Interviewer: The target is an N-acetyltransferase from Nocardioidaceae. The site spans helix, strand and loop, mixing many acidic side chains with some hydrophobic ones. The binder is a 117-residue nanobody.

Target sequence: MRLPATVATERLTLDLILPDEAARMVAATPDGRDPRWHPDYPRQDDRDAASMVKGSDAGAGWGPRHVTRTFDGLVFGSIGFFGPPAPADDGVDEAEIGYGLVADARGRGVATEAVRALLAQADALGVRVRASVLPDNAASIRVLAKCGFTELRGANEDGELVMARPLRSPG

Starting nanobody: QVQLQESGGGLVQPGGSLRLSCAASGFTFSIRAWRWYRQAPGEEREFVAFIRWRGGSTNYADSVKGRFTISRDNGKNTLYLQMNSLKPEDTAVYFCVASLALGERSWGQGTQVTVSS

A model of the two together, with the target as the first chain:
Amino acid sequence: MRLPATVATERLTLDLILPDEAARMVAATPDGRDPRWHPDYPRQDDRDAASMVKGSDAGAGWGPRHVTRTFDGLVFGSIGFFGPPAPADDGVDEAEIGYGLVADARGRGVATEAVRALLAQADALGVRVRASVLPDNAASIRVLAKCGFTELRGANEDGELVMARPLRSPG
Amino acid sequence: QVQLQESGGGLVQPGGSLRLSCAASGFTFSIRAWRWYRQAPGEEREFVAFIRWRGGSTNYADSVKGRFTISRDNGKNTLYLQMNSLKPEDTAVYFCVASLALGERSWGQGTQVTVSS
């Protein structure tokens, strides 16, 4: 199963983070910064996601992506899956999505727009999507609810609420 | 499909320090959280510390708060436990545990820590 290297939305470009760029994100050195990065990007969560890129997988599109504002190229967040789909207990292929934005980019529908774009890609391949979120993260819970994560699986052993989005027919 | 190997255990005097490491190999994409557990002879396994893989939030058992620090290096797929102000009651086999994306756990074989004069 493959996802496209670039997913575009009305306002956003979601490009896969490549290994050389991921290494610069993780290293976080001043001379390794991309001039397109928002001053607060990458956040620690973005660096953690980028650490997965280091060559254990051909990518196939199931890795982290920059959240880029299309009109000026500013990178201000990341979104993507934590690895390729795997069969869940009911035999349905399932992947976990994660995302985050720098603080001053929140509250403008950007996260919802980005999540919906990747959900459309997963839907086309018959992949169910889940997310894990801390219970006190009301903003992310609202985004996930808006995006159809209506299957509540309870808390995992790590104290996170696990939410899944039931599969839908494309048409 | 995640394998864990602890190291850094040993014999130390009361008040001393040790640093445990745990290296993960295999399909490390699936790791979502890390824990240390310990087990003294004849006792049940006891939770020691937790760190989330993403974001790095932590939680500790009351008996070790302020003395132990859990950390991880996601780029090296390695978990650490810094143990300071060690006491004889910290004597145990320490286990590294990885919580995986689908709810499974992978356990290391353990490393012995002995706190004795």

How do they meet?

Designer: Every structure and binding outcome here is a computational estimate, and none has been measured. Numbering runs sequentially along each chain, without an antibody scheme. Binder F29 and W53 rest against target M52, while binder R32, R35, R52, R72 and R105 form salt bridges with target E96, D158, E160, D48 and E157, respectively.

Interviewer: With that as the working design, how does the F50Y/W53L/S99T mutant compare?

Designer: It is predicted to bind more weakly. Originally, binder F50 lies against target D158, which S99 grazes, and W53 covers target D48, M52 and F82. The mutant cannot be placed reliably, so the cause is unclear.

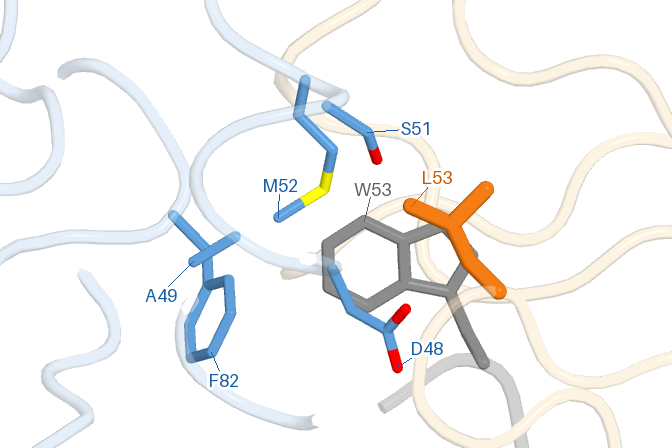
W53L beside target D48, M52 and F82, with the old side chain gray, the new one orange and target residues blue. Only one of the repeated predictions is pictured each time, with dashes for its possible hydrogen bonds; a bond that most other predictions lack is treated as absent in the text.

Interviewer: Does R52S make the binder stickier?

Designer: No, less sticky in the prediction, with no dependable pose. This CDR2 arginine leans on target L134 and pairs with E160. Serine, short and neutral, presumably does neither.

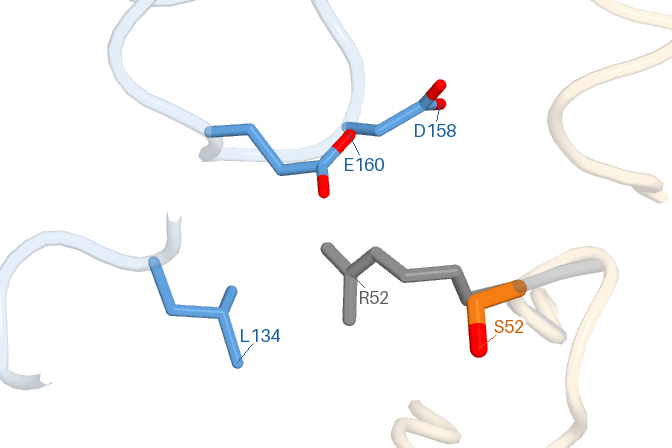
R52S, overlaid on the earlier pose, near target L134, D158 and E160.

Interviewer: What does F50L/R52K do to the interaction?

Designer: It loosens the modelled interaction and leaves the placement uncertain. Lysine keeps the charge but may meet target E160 less well, while leucine removes the ring against target D158. Either could matter.

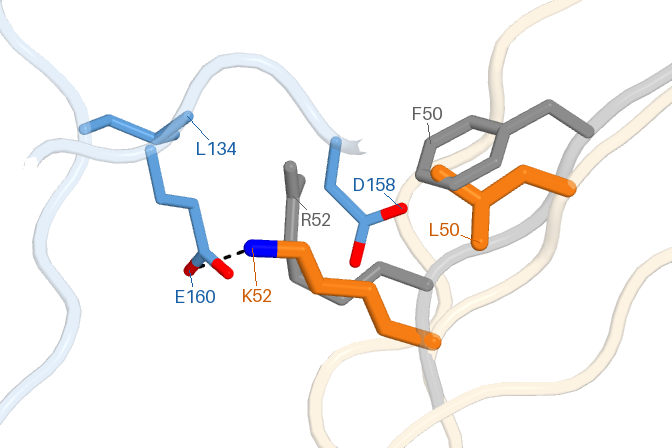
F50L/R52K beside target L134, D158 and E160.

Interviewer: Would F29A/R54I be preferred over the working design?

Designer: No, the working design is predicted to bind better. Alanine removes most of the CDR1 side chain touching target M52. In CDR2, R54 contacts target F82 and hydrogen-bonds to the D45 backbone, though it sits near the like-charged target R43. Without a trustworthy new pose, the effects remain unresolved.

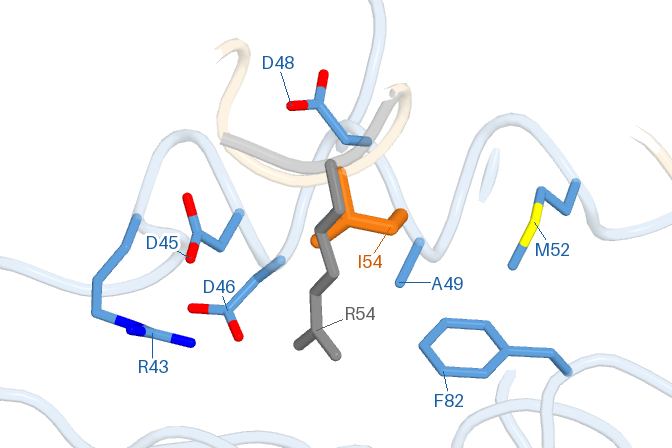
R54I among target R43, D45, D48 and F82.

Interviewer: What would you expect F29L/A101V/R105K to do to binding strength?

Designer: Probably weaken it, by the prediction. It alters the binder's contact with target M52, a marginal CDR3 contact with target E96 and R130, and the salt bridge to E157. What replaces them is uncertain.

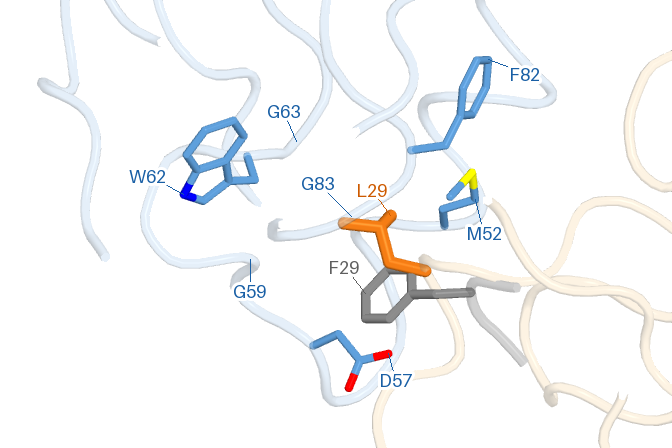
F29L near target M52, F82 and G83.

Interviewer: What if F29I/R32P/S99W were tested against the target?

Designer: Expect weaker binding. No clear pose emerges, but proline cannot reproduce binder R32's salt bridge to target E96 or its hydrogen bond to the F82 backbone. Isoleucine near target M52 and bulky tryptophan near D158 may also contribute.

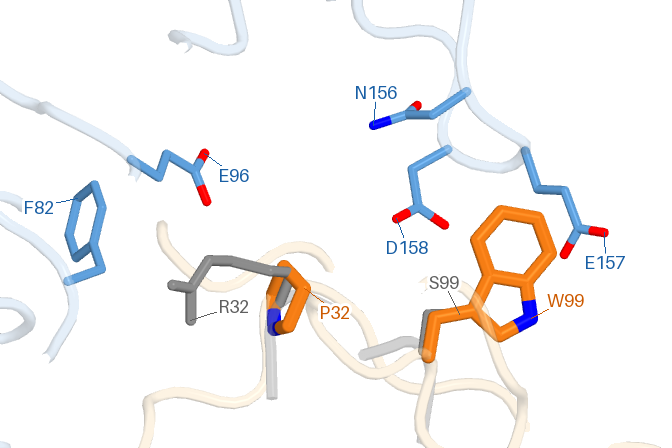
R32P/S99W, overlaid on the earlier pose, near target F82, E96 and D158.

Interviewer: How does F29L/W53L/E104R bind by comparison?

Designer: Far more tightly in the prediction, and it becomes the working design. Both leucines keep contact with target M52, with L29 adding target G83 and L53 giving up F82. Binder E104 has no steady partner, whereas R104 hydrogen-bonds to the target's P87 backbone. Binder R32 also gains a salt bridge to target E160. The charge reversal plausibly suits this acidic surface, but no mutation is isolated.

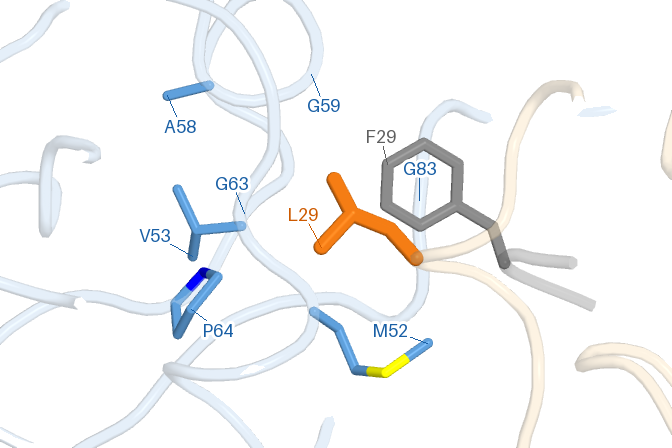
F29L beside target M52, V53 and G83.

Interviewer: Does L53V/R54N make it stickier?

Designer: No, it is computed to be much less sticky. V53 keeps target M52 but loses D48. Binder R54 now lies across target D45, D48, A49 and F82, whereas N54 reaches only D48. The shorter side chains apparently cover too little.

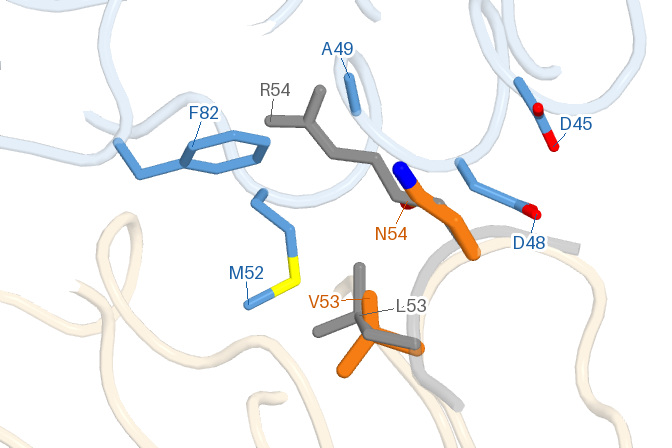
L53V/R54N beside target D45, D48, A49, M52 and F82.

Interviewer: What does G103D do to the interaction?

Designer: It tightens the predicted interaction and is carried forward. The CDR3 glycine only brushes target R130, while aspartate forms a salt bridge with it and hydrogen-bonds to target N156. Even on an acidic surface, a negative charge seems useful opposite a basic residue.

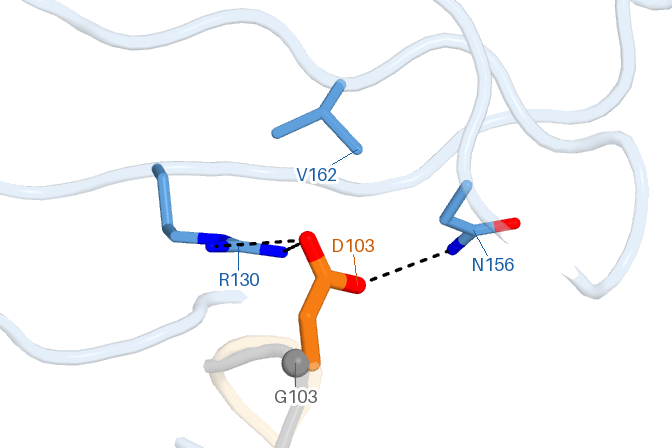
G103D near target R130, N156 and V162.

Interviewer: Would A101V be preferred?

Designer: No, the prediction favors the working design. Binder A101 fits against target F82 and E96, and valine keeps only F82. Neighbors shift too: binder I31 loses target M52, although R104 gains a salt bridge to target D89. The branched side chain may fit awkwardly in this version of the binder.

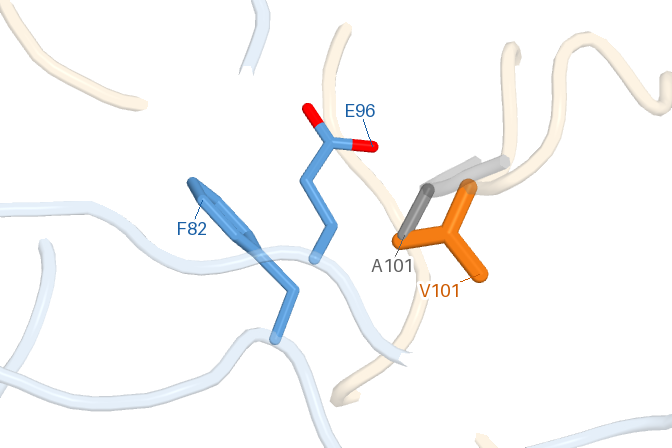
A101V beside target F82 and E96.

Interviewer: What should S30N/R54I do to binding strength?

Designer: It is expected to strengthen it, and both mutations stay. Binder position 30 remains peripheral, while I54 covers target D45, D48, A49 and F82 as arginine does, suggesting that coverage matters more than charge there. Binder T28 also gains a hydrogen bond to the target's M52 backbone. The credit cannot be divided.

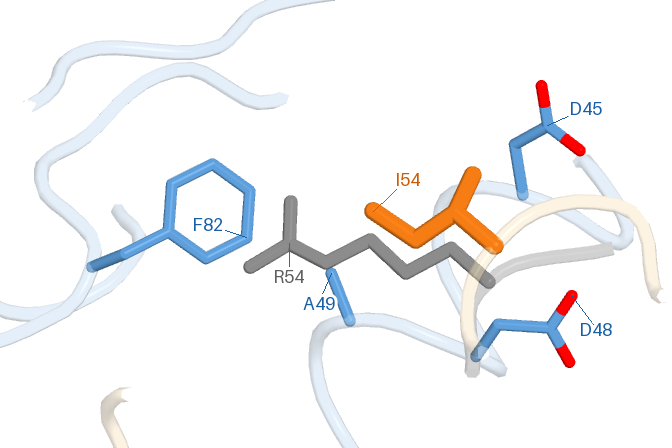
R54I beside target D45, D48, A49 and F82.

Interviewer: What would you expect from R32L/A33T/L102V?

Designer: Expect much weaker binding. L32 still touches target F82 but loses the salt bridges to E96 and E160. Binder L102 contacts target E94, A95 and R130, with a backbone hydrogen bond to E96, whereas valine meets only A86. A new hydrogen bond from T33 to target D158 apparently cannot compensate.

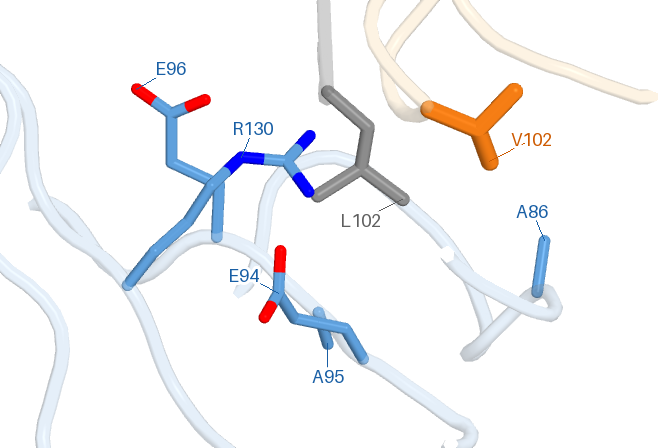
L102V near target A86, E94, A95, E96 and R130.

Interviewer: How does T28G/R52V/A101V compare?

Designer: It is modelled to bind far more weakly. G28 loses the hydrogen bond to target M52, V52 loses both the E160 salt bridge and the hydrogen bond to target D158, and V101 leaves target E96, merely skimming F82. These losses probably add up.

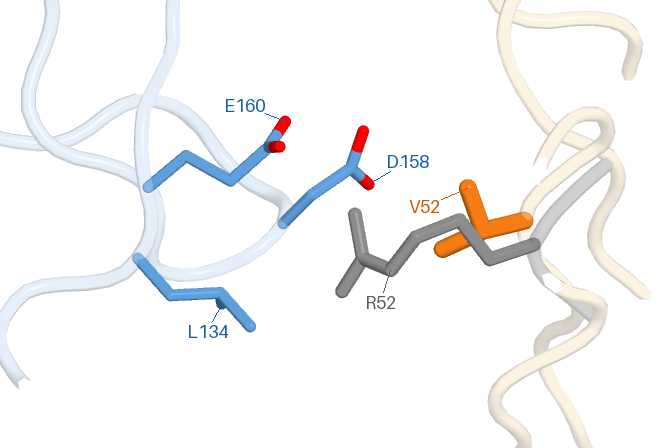
R52V near target L134, D158 and E160.

Interviewer: Does R35Y/I54D/L102K make it stickier?

Designer: No, much less sticky by prediction, with no credible pose. Tyrosine cannot keep the salt bridge to target D158, aspartate would face the acidic target D45 and D48, and lysine would approach target R130. Charge mismatch is a plausible explanation.

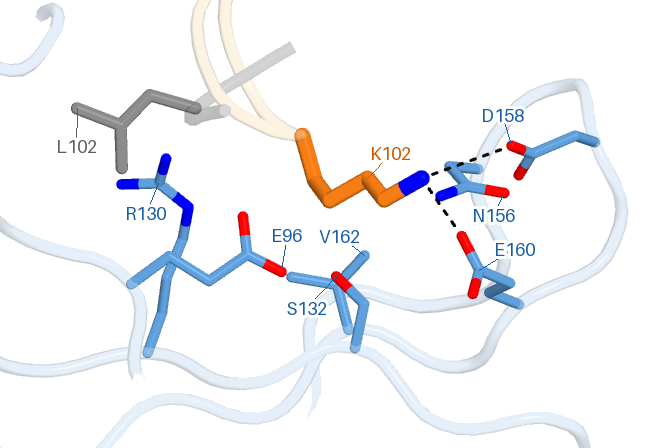
L102K near target E96, R130 and D158.

Interviewer: What does N30V/G55Y/R104Y do to the interaction?

Designer: It greatly loosens the computed interaction, leaving the arrangement unresolved. Binder N30 and R104 make only glancing contacts in the working design, but the G55 backbone hydrogen-bonds to target D48. A tyrosine might crowd that close approach, though the other mutations could contribute.

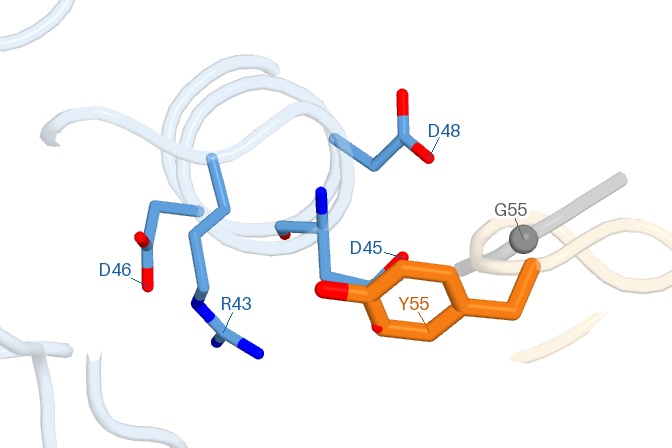
G55Y, overlaid on the earlier pose, near target R43, D45, D46 and D48.

Interviewer: Would F27L/T28I/A101V be preferred?

Designer: Yes, it is predicted to bind better and becomes the working design. L27 keeps target P84 but releases G83. I28 trades a hydrogen bond for packing against target M52 and K54, and V101 now touches both target E96 and F82. Binder W34 also reaches target M52. Since A101V alone is unfavorable in an earlier design, the CDR1 mutations may accommodate it or outweigh its cost.

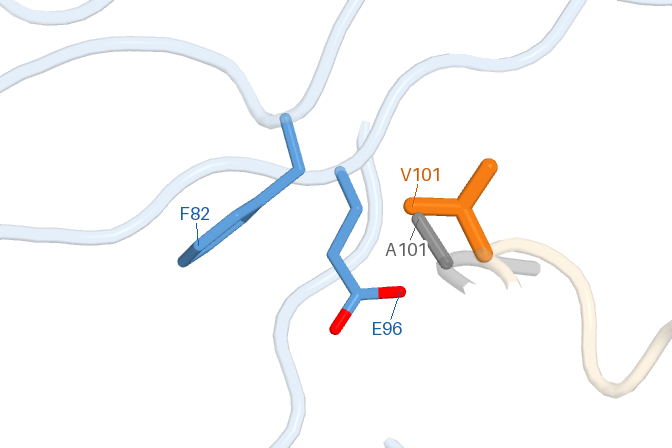
A101V beside target F82 and E96.

Interviewer: What would you expect L29S/L53W/D103G to do?

Designer: Weaken binding greatly, according to the prediction. Serine gives up leucine's packing against target M52 and G83, and glycine removes the salt bridge to target R130. Tryptophan, like L53, contacts only target M52, so its bulk seems to offer little in return.

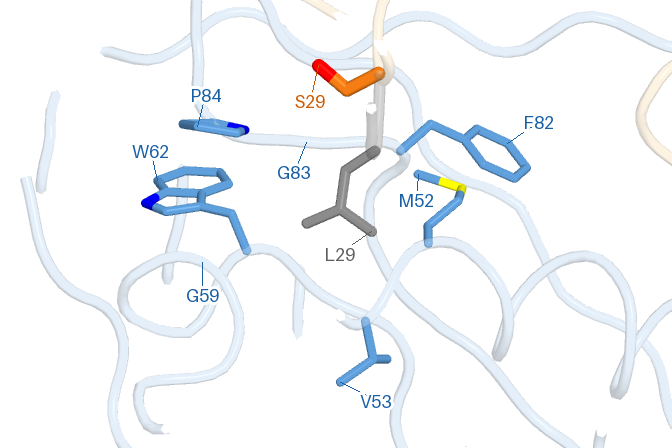
L29S near target M52, F82 and G83.

Interviewer: Which design comes out best overall?

Designer: The one carrying F27L/T28I/F29L/S30N/W53L/R54I/A101V/G103D/E104R. It is predicted to bind far better than the start, with a confidently modelled interface.

Final sequence: QVQLQESGGGLVQPGGSLRLSCAASGLILNIRAWRWYRQAPGEEREFVAFIRLIGGSTNYADSVKGRFTISRDNGKNTLYLQMNSLKPEDTAVYFCVASLVLDRRSWGQGTQVTVSS

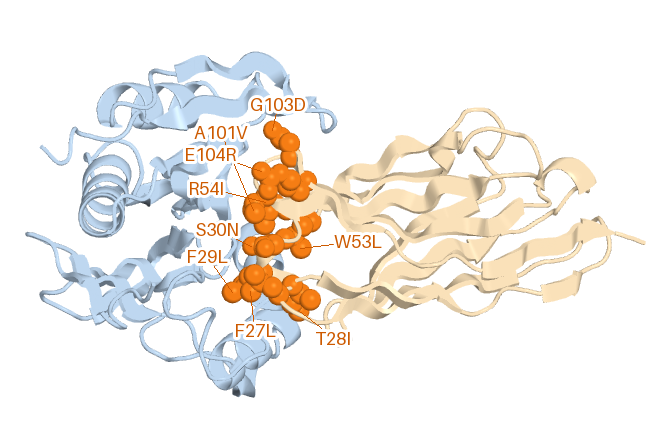
The final complex, with the target pale blue, the binder pale orange and side chains that differ from the start as orange spheres.

Interviewer: What does this target want from a binder?

Designer: The predictions favor hydrophobic cover around target M52, supplied by binder I28, L29, I31, W34 and L53. They also favor a side chain at binder position 54 that spans target D45, D48, A49 and F82, and leucine at 102 against target E94 and R130.

Around that, they favor locally matched charges: binder R32, R35, R104 and R105 facing target E96, D158, D89 and E157, and binder D103 facing target R130. Single mutations support D103 and keeping binder R52, which ends up hydrogen-bonded to the target's D158 backbone. Most other preferences are inferred from combined mutations.

The predictions discourage removing the binder's paired charges, using very small side chains at 29, shortening 53 or 102 to valine, placing an acid at 54 or adding bulk at G55. Valine at 101 appears to depend on its neighbors.